Designing a nanobody against a bacterial MmcQ/YjbR family protein

This site on a bacterial MmcQ/YjbR family DNA-binding protein mixes aromatic and aliphatic side chains with charges of both signs, spread over strands and loops. The chemical problem is to cover nonpolar surface without taking water from a polar group and leaving it unpartnered. All structures and binding outcomes here come from computation, not measurement.

Target sequence: MDIAELREYCLAKKGTTEDYPFDETTLCLRVGGKIFAITDIVKLPFTVNLKCDPERAIELRERYSNIIPGYHMNKKLWNTVEPGGEVDDTLMRQLIDHSYELIFASLKKKQRDEILGN

Starting nanobody: QVQLVESGGGLVQAGGSLRLSCAASGYTVSTMSMGWYRQAPGKERELVAGISAGGGRTYYADSVKGRFTISRDNAKNTVYLQMNSLKPEDTAVYYCAALVLEGPEDIYWGQGTQVTVSS

In silico complex, binder last:
């Protein structure tokens, strides 16, 4: 999964917006104004920071060498993921979904209802 | 609760300099990505400069490159904006902003400090 595929997948999720809050290269993908994916669009190798359940994050880091504690963020709650090898597109989509769901669940009920069209 | 307090704004003649400060308090995480936005009357708020959590990367809008410098003092949880060679078009309210991913808001804003550059 490359940056264009990641961006497209995230933006297809309900209520997703994108912005560059502090420079021209740090892309933030948000639901209800809260970030669920953050990446540097020009940094090599390509990585994305995703929120994760703390217990699952430990398991993922033990299982996959290209999943590490989040860079410049809460390391208990965020992973830095480099797509490729055993971290294939199926796993990447699952990790993105998980992050989106955690952030969406953290929103106020009014925000969740507005995003869903209720 | 995170609070951001700007200071250092004022009135200055074109070609002059000002140094803005943004002191953060109530924030227990040792790292923050921070930036300065400005808003002129009738205009949208725009990003002027940004600094990464570790201070290793900085960003400047094209309109301020070579004139403004952002810096960070981690021991004081303070970010500075050194503004040199000021122009009348730099006149705006300057807002400090911090990216806090684990709070109720992702971005926290100061109340702003006025910078007025006279011709």
């Amino acid at each position: 999964m490359d940056i264009a595929e990641l961006r497209e997948y995230c933006l297809a999720k309900k209520g997703t917006t994108e912005d560059y809050p502090f420079d021209e290269t740090t892309l933030c993908l948000r639901v209800g104004g809260k970030i669920f994916a953050i990446t540097d669009i020009v940094k090599l190798p390509f990585t994305v920071n995703l929120k994760c359940d703390p217990e699952r994050a430990i398991e993922l880091r033990e299982r996959y060498s290209n999943i590490i504690p989040g860079y410049h963020m809460n390391k208990k709650l965020w992973n830095t993921v480099e797509p490729g090898g055993e971290v294939d597109d199926t796993l990447m989509r699952q990790l993105i979904d998980h992050s989106y769901e955690l952030i969406f669940a953290s929103l106020k009920k009014k925000q969740r209802d507005e995003i869903l069209g209720n | 609760q995170v609070q951001l307090v700007e200071s250092g704004g004022g009135l200055v003649q074109a070609g002059g300099s000002l140094r803005l400060s943004c002191a953060a308090s109530g924030y227990t995480v040792s790292t923050m990505s921070m930036g300065w936005y400005r808003q002129a009357p009738g205009k949208e708020r725009e990003l002027v400069a940004g600094i990464s959590a570790g201070g290793g990367r900085t960003y400047y809008a094209d309109s301020v490159k070579g004139r403004f410098t952002i810096s960070r003092d981690n021991a004081k949880n303070t970010v500075y904006l050194q503004m040199n060679s000021l122009k009348p078009e730099d006149t705006a309210v300057y807002y400090c902003a911090a990216l806090v991913l684990e709070g109720p808001e992702d971005i926290y804003w100061g109340q702003g400090t006025q910078v007025t550059v006279s011709s």

Numbering runs sequentially along each chain, not by an antibody scheme. Each step makes its swaps in the parent, the best binder so far. CDR1, CDR2 and CDR3 are the nanobody's binding loops.

Step 1 is Ile107Asp in CDR3. The starting binder has no reliable pose, so Ile107 has no known partner. Under this swap, predicted affinity goes down. The pose remains unresolved, so contacts offer no explanation.

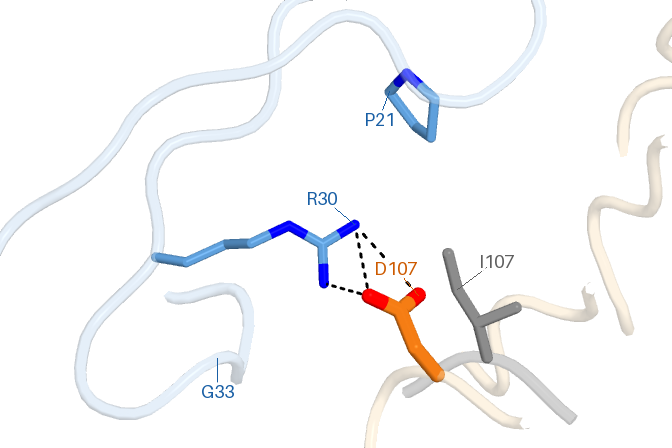
Ile107Asp near target Pro21, Arg30 and Gly33, with the old side chain gray, the new one orange and target residues blue. Only one of the repeated predictions is pictured each time, with dashes for its possible hydrogen bonds; only those that persist from model to model count as bonds in the text.

Step 2 is Gly50Ser + Leu99Ile, in CDR2 and CDR3, again with no contacts to go on. The modelled complex is likely looser than the parent's. No dependable pose emerges, and neither swap is kept.

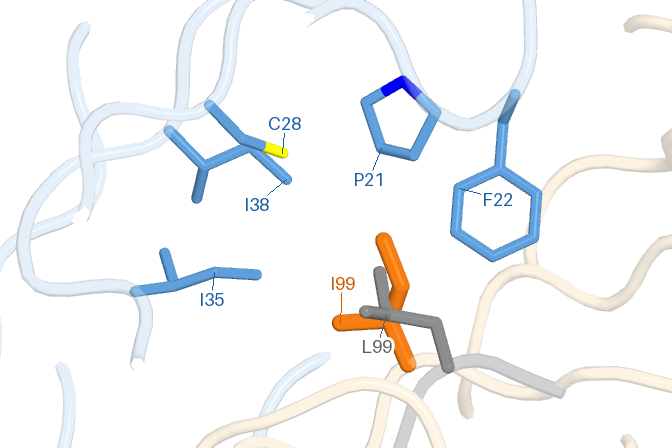
Leu99Ile near target Pro21, Phe22 and Cys28.

Step 3 is Ser33Pro, at a CDR1 serine with no defined partner. The prediction is a gain in affinity, and this becomes the parent. A credible pose appears, with Pro33 against target Phe22 and Thr26. Proline may help by stiffening the loop and offering a nonpolar ring.

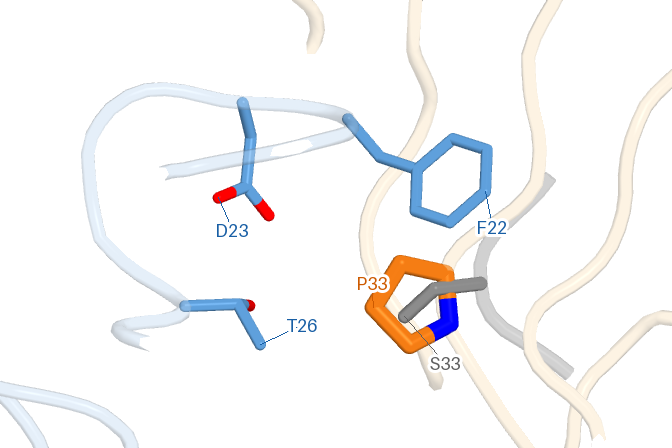
Ser33Pro with target Phe22, Asp23 and Thr26, the old binder overlaid on the new pose.

Step 4 is Thr31Ser + Ile107Leu. In CDR1, Thr31 rests on target His72, while Ile107 rests on target Phe22. Predicted affinity holds about steady, so the parent stays. Ser31 only grazes His72, Leu107 still meets Phe22, and binder Glu102 gains a salt bridge to target Lys51. These changes may offset one another.

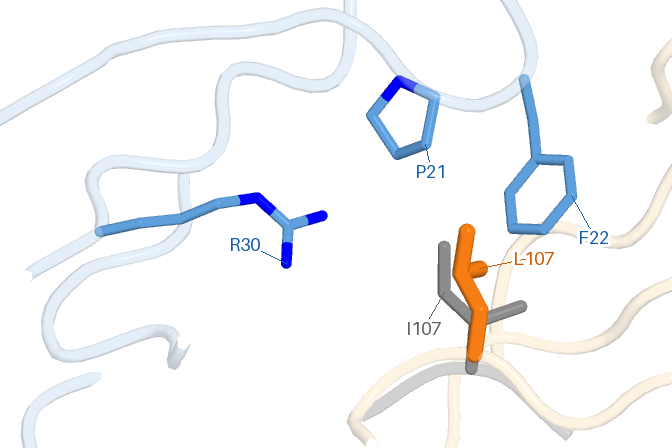
Ile107Leu with target Pro21, Phe22 and Arg30.

Step 5 is Tyr59Arg + Leu101Pro. Tyr59 in CDR2 lies against target Asp23 and Glu24, and Leu101 in CDR3 against target Ile35, Ile38, Met73 and Trp78. The computed complex is likely tighter, and both swaps carry forward. Arg59 keeps tyrosine's contacts and adds hydrogen bonds to the target backbone at Tyr20 and Asp23. Pro101 keeps leucine's contacts and adds a backbone hydrogen bond to Trp78, while binder Leu99 reaches target Cys28. A cation plausibly suits the acidic loop, but either swap could be responsible.

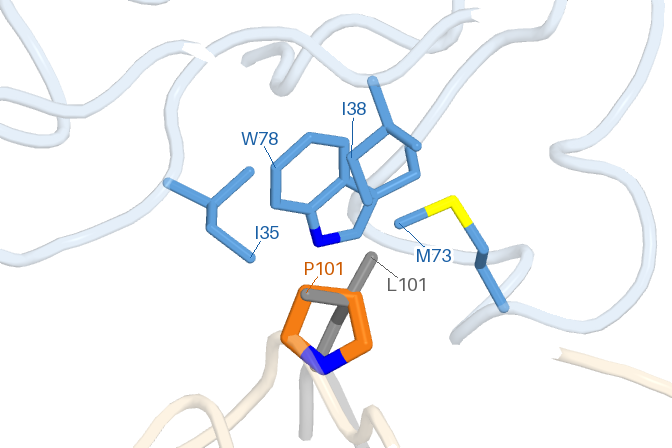
Leu101Pro with target Ile35, Ile38, Met73 and Trp78.

Step 6 is Thr31Gln + Gly55Asp. Thr31 touches target His72, and Gly55 in CDR2 has no lasting contact. The pair brings a predicted gain and enters the parent. Gln31 stays on His72, and Asp55 finds no regular partner. Binder Ser52 gains a hydrogen bond to target Asp23, while Pro101 loses its bond to target Trp78. The benefit may be indirect.

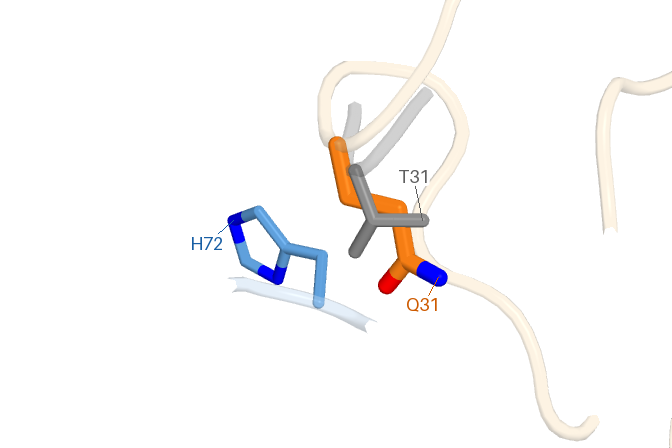
Thr31Gln with target His72.

Step 7 is Pro101Ile + Glu102His in CDR3. Pro101 contacts target Ile38, Met73 and Trp78, while Glu102 lies against target Asn74 and hydrogen-bonds to its backbone. Predicted affinity stays about level, and the parent stands. Ile101 adds target Ile35, but His102 merely brushes Asn74. Binder Met32 gains target His72, and binder Asp106 leaves target Lys34. Extra packing may balance the lost hydrogen bond.

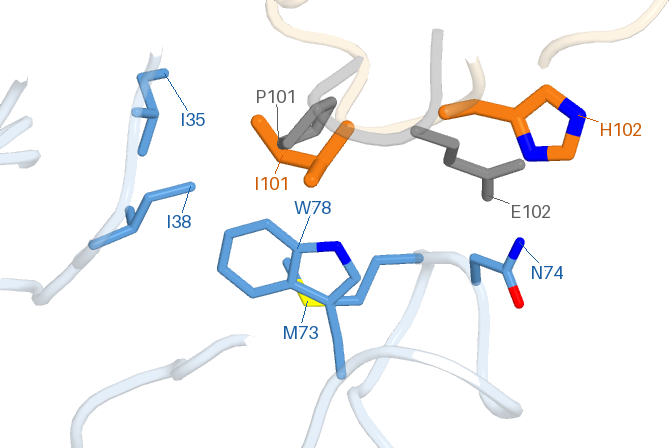
Pro101Ile + Glu102His with target Ile35, Ile38, Met73, Asn74 and Trp78.

Step 8 is Gln31Ile, replacing an amide side chain that sits against target His72. The modelled complex is likely about as tight as the parent's, and Gln31 stays. Isoleucine also reaches His72, which seems to suffice in this parent.

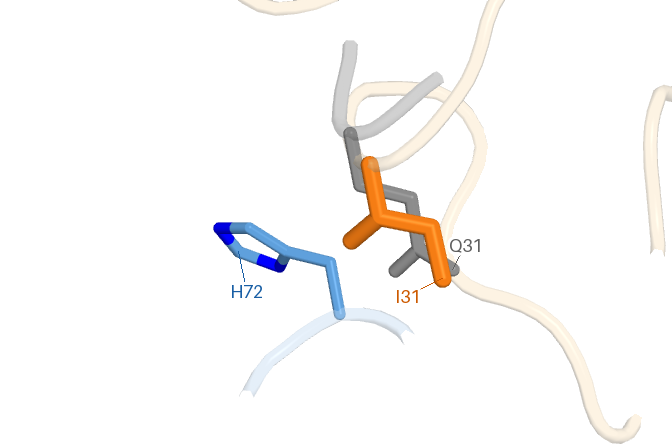
Gln31Ile with target His72.

Step 9 is Gly54Asp, at a CDR2 glycine with no persistent target contact. The prediction is a gain, and Asp54 is retained. It forms a salt bridge with target Lys43 and hydrogen bonds with target Tyr71 and His72. A short carboxylate appears well matched to this cluster of positive charge and donors.

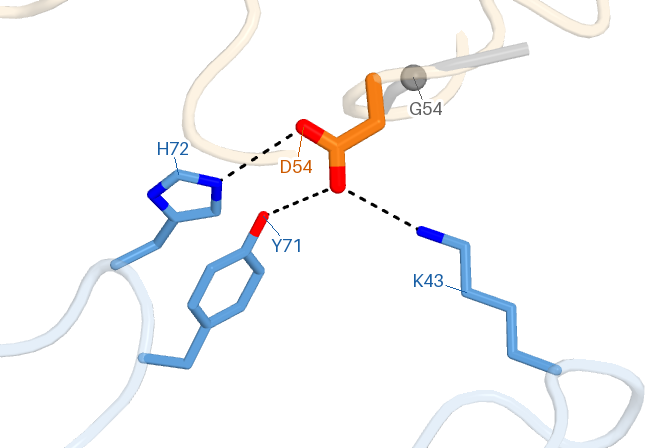
Gly54Asp with target Lys43, Tyr71 and His72.

Step 10 is Gln31Ile + Leu99Ile. Gln31 now hydrogen-bonds to the backbone of target His72 as well as resting on it, and Leu99 contacts target Phe22 and Cys28. Predicted affinity falls, and the pair is dropped. Ile31 keeps the packing without the bond, and Ile99 trades Cys28 for Pro21. Binder Asp54 loses its bond to target Tyr71, and Pro101 leaves target Ile38. Both the missing amide and the altered branching could contribute.

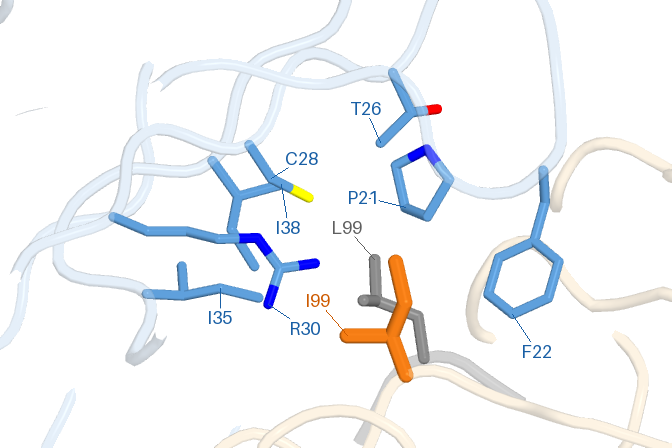
Leu99Ile with target Pro21, Phe22, Cys28 and Ile38.

Step 11 is Gln31His + Gly50Phe. Gln31 holds target His72, while Gly50 scarcely reaches target Phe22. The computed complex is likely far looser, and the parent remains. The pose shifts: His31 meets target Lys75, Phe50 presses on target Phe22 and Asp23, and binder Pro33 loses target Asp23 and Thr26. A ring in place of glycine may push the partners out of register, though His31 could share the blame.

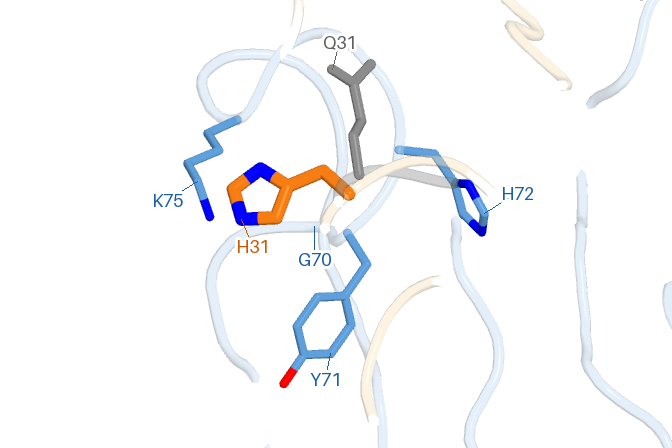
Gln31His with target Tyr71, His72 and Lys75, the old binder overlaid on the new pose.

Step 12 is Gly50Glu + Pro101Gln. Gly50 skims target Phe22, and Pro101 sits on target Ile38, Met73 and Trp78. A large loss is predicted, and both swaps are discarded. No reliable pose survives. Placing polar groups against nonpolar surfaces may be costly at either position.

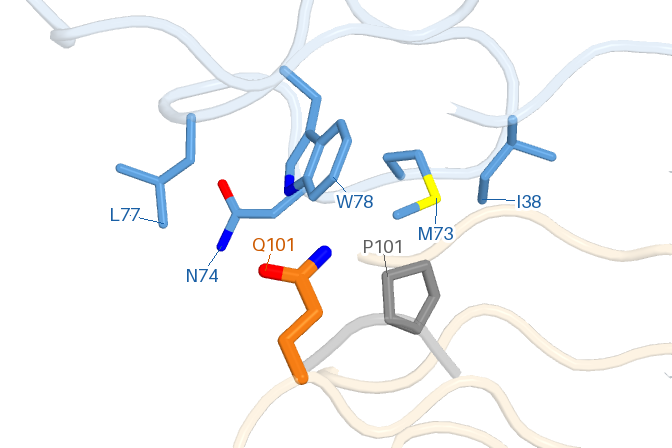
Pro101Gln near target Ile38, Met73 and Trp78.

Step 13 is Asp54Glu + Leu99Tyr. Asp54 bonds to target Lys43, Tyr71 and His72, and Leu99 lies on target Phe22 and Cys28. Predicted affinity drops sharply, so the parent stays. The pose is again uncertain. Glutamate may overshoot its partners, or tyrosine may not fit leucine's space.

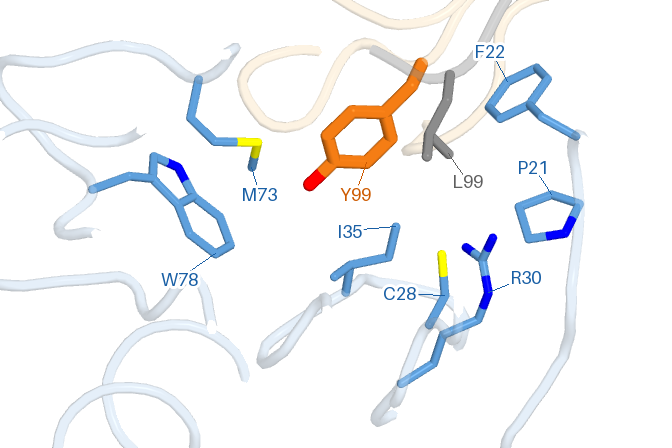
Leu99Tyr near target Phe22, Cys28 and Ile35.

Step 14 is Leu99Tyr + Pro101Asn, replacing residues that cover target Phe22 and Cys28, and Ile38, Met73 and Trp78, respectively. The modelled complex is likely much looser, and neither swap is kept. With no trustworthy pose, we can only suspect that this surface resists added bulk or polarity.

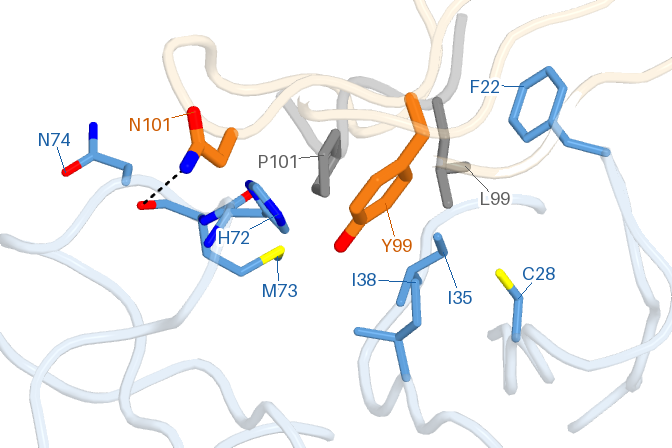
Leu99Tyr + Pro101Asn near target Phe22, Cys28, Ile38 and Met73.

Step 15 is Asp54Tyr + Pro101Val. Asp54 engages target Lys43, Tyr71 and His72, and Pro101 touches target Ile38, Met73 and Trp78. The prediction is a loss, leaving the parent in place. Val101 keeps proline's contacts and adds target Ile35 and a backbone hydrogen bond to Trp78. Tyr54 only leans on Lys43, so the missing salt bridge and hydrogen bonds are the likelier cause.

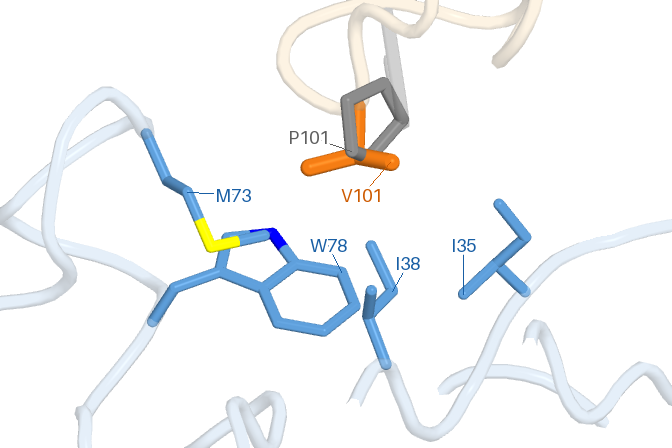
Pro101Val with target Ile35, Ile38, Met73 and Trp78.

Step 16 is Leu99Phe + Asp106Glu. Leu99 contacts target Phe22 and Cys28. Asp106 in CDR3 forms a salt bridge with target Arg30, touches Lys34 and Ile35, and hydrogen-bonds to the Ile35 backbone. Predicted affinity goes down, and the pair is set aside. Phe99 adds target Pro21 and Thr26, but Glu106 keeps only the salt bridge. The pose shifts, parting binder Gln31 from target His72 and Pro33 from target Asp23. The larger side chains may disturb the wider fit.

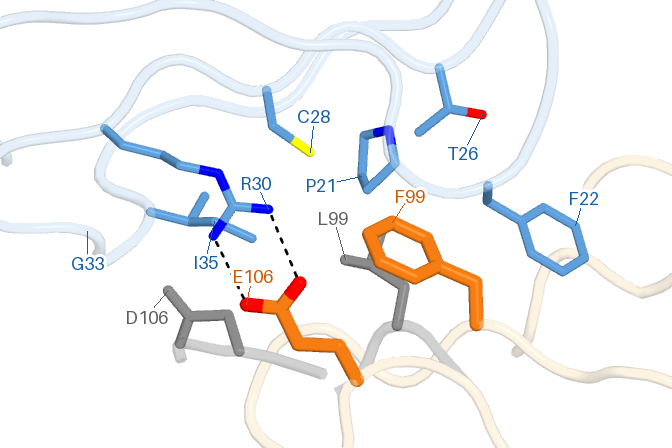
Leu99Phe + Asp106Glu with target Pro21, Phe22, Thr26, Cys28, Arg30 and Ile35.

Step 17 is Glu105Asp + Asp106Val. Glu105 in CDR3 just brushes target Arg30, while Asp106 pairs with it and contacts target Lys34 and Ile35. The computed complex is likely tighter, and both swaps carry forward. Asp105 has no stable contact, and Val106 nestles against Arg30 and Ile35. Binder Ile107 gains target Pro21, while Gln31 loses its bond to the target His72 backbone. Nonpolar packing may outweigh a salt bridge that is costly to desolvate, though neither swap is tested alone.

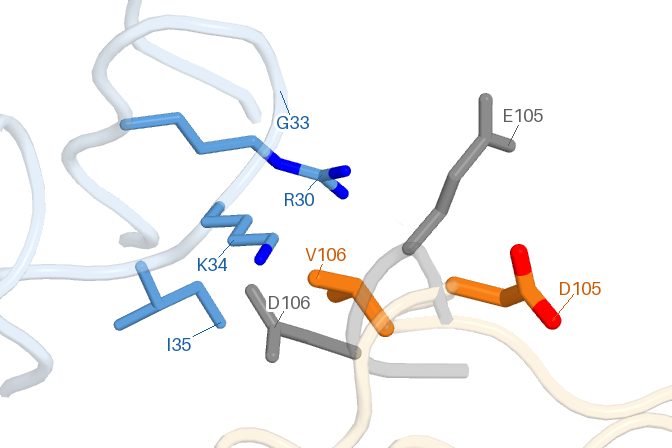
Glu105Asp + Asp106Val with target Arg30, Lys34 and Ile35.

Step 18 is Gln31Ile, with Gln31 resting on target His72. A large loss is predicted, and glutamine stays. Ile31 still touches His72, but binder Met32 loses target Met73, and binder Ser52 and Asp54 lose hydrogen bonds to target Asp23 and His72, respectively. The same swap is neutral in step 8, and its own contacts do not explain the difference. Its effect seems to depend on the surrounding interface.

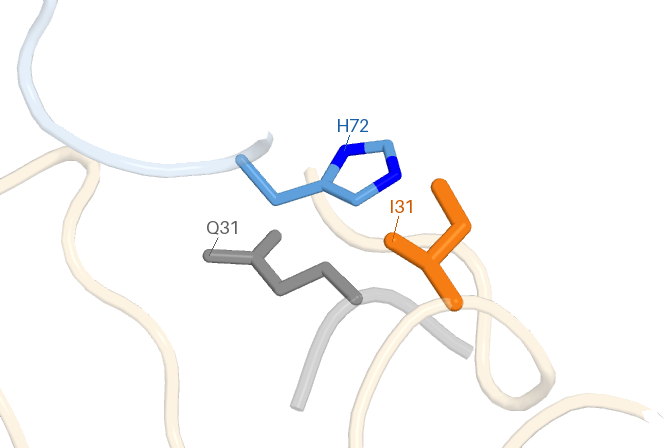
Gln31Ile with target His72.

The best design comes from step 17 and carries Thr31Gln + Ser33Pro + Gly54Asp + Gly55Asp + Tyr59Arg + Leu101Pro + Glu105Asp + Asp106Val. It has a confidently modelled interface and far better predicted binding than the start.

Final nanobody: QVQLVESGGGLVQAGGSLRLSCAASGYTVSQMPMGWYRQAPGKERELVAGISADDGRTRYADSVKGRFTISRDNAKNTVYLQMNSLKPEDTAVYYCAALVPEGPDVIYWGQGTQVTVSS

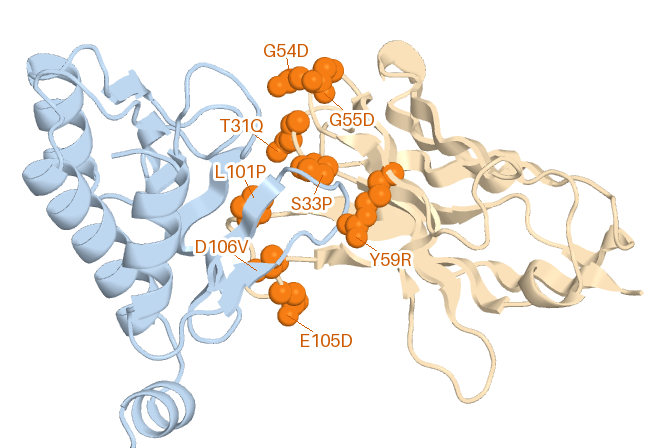
The final complex, with the target pale blue, the binder pale orange and side chains that differ from the start as orange spheres.

The predictions favor a nonpolar core around target Phe22, supplied by binder Pro33, Tyr37, Leu47, Ala97, Leu99 and Ile107. They favor a compact nonpolar residue at binder position 101, against target Ile38 and Met73, and valine at 106, against target Arg30 and Ile35. Around this core they favor matched polar groups: binder Asp54 for target Lys43, Tyr71 and His72, Arg59 and Ser52 for the target's Asp23 loop, Arg57 for target Thr25 and Asp40, and Glu102 for the target Asn74 backbone. Pro33 and Asp54 have the clearest support, since each improves predicted binding alone.

The predictions argue against isoleucine at binder position 31 in the finished interface, and against aspartate at 107 in the starting binder. On the weaker evidence of paired swaps, they also disfavor replacing Gly50 or Asp54, aromatic or beta-branched residues at 99, and polar amides at 101.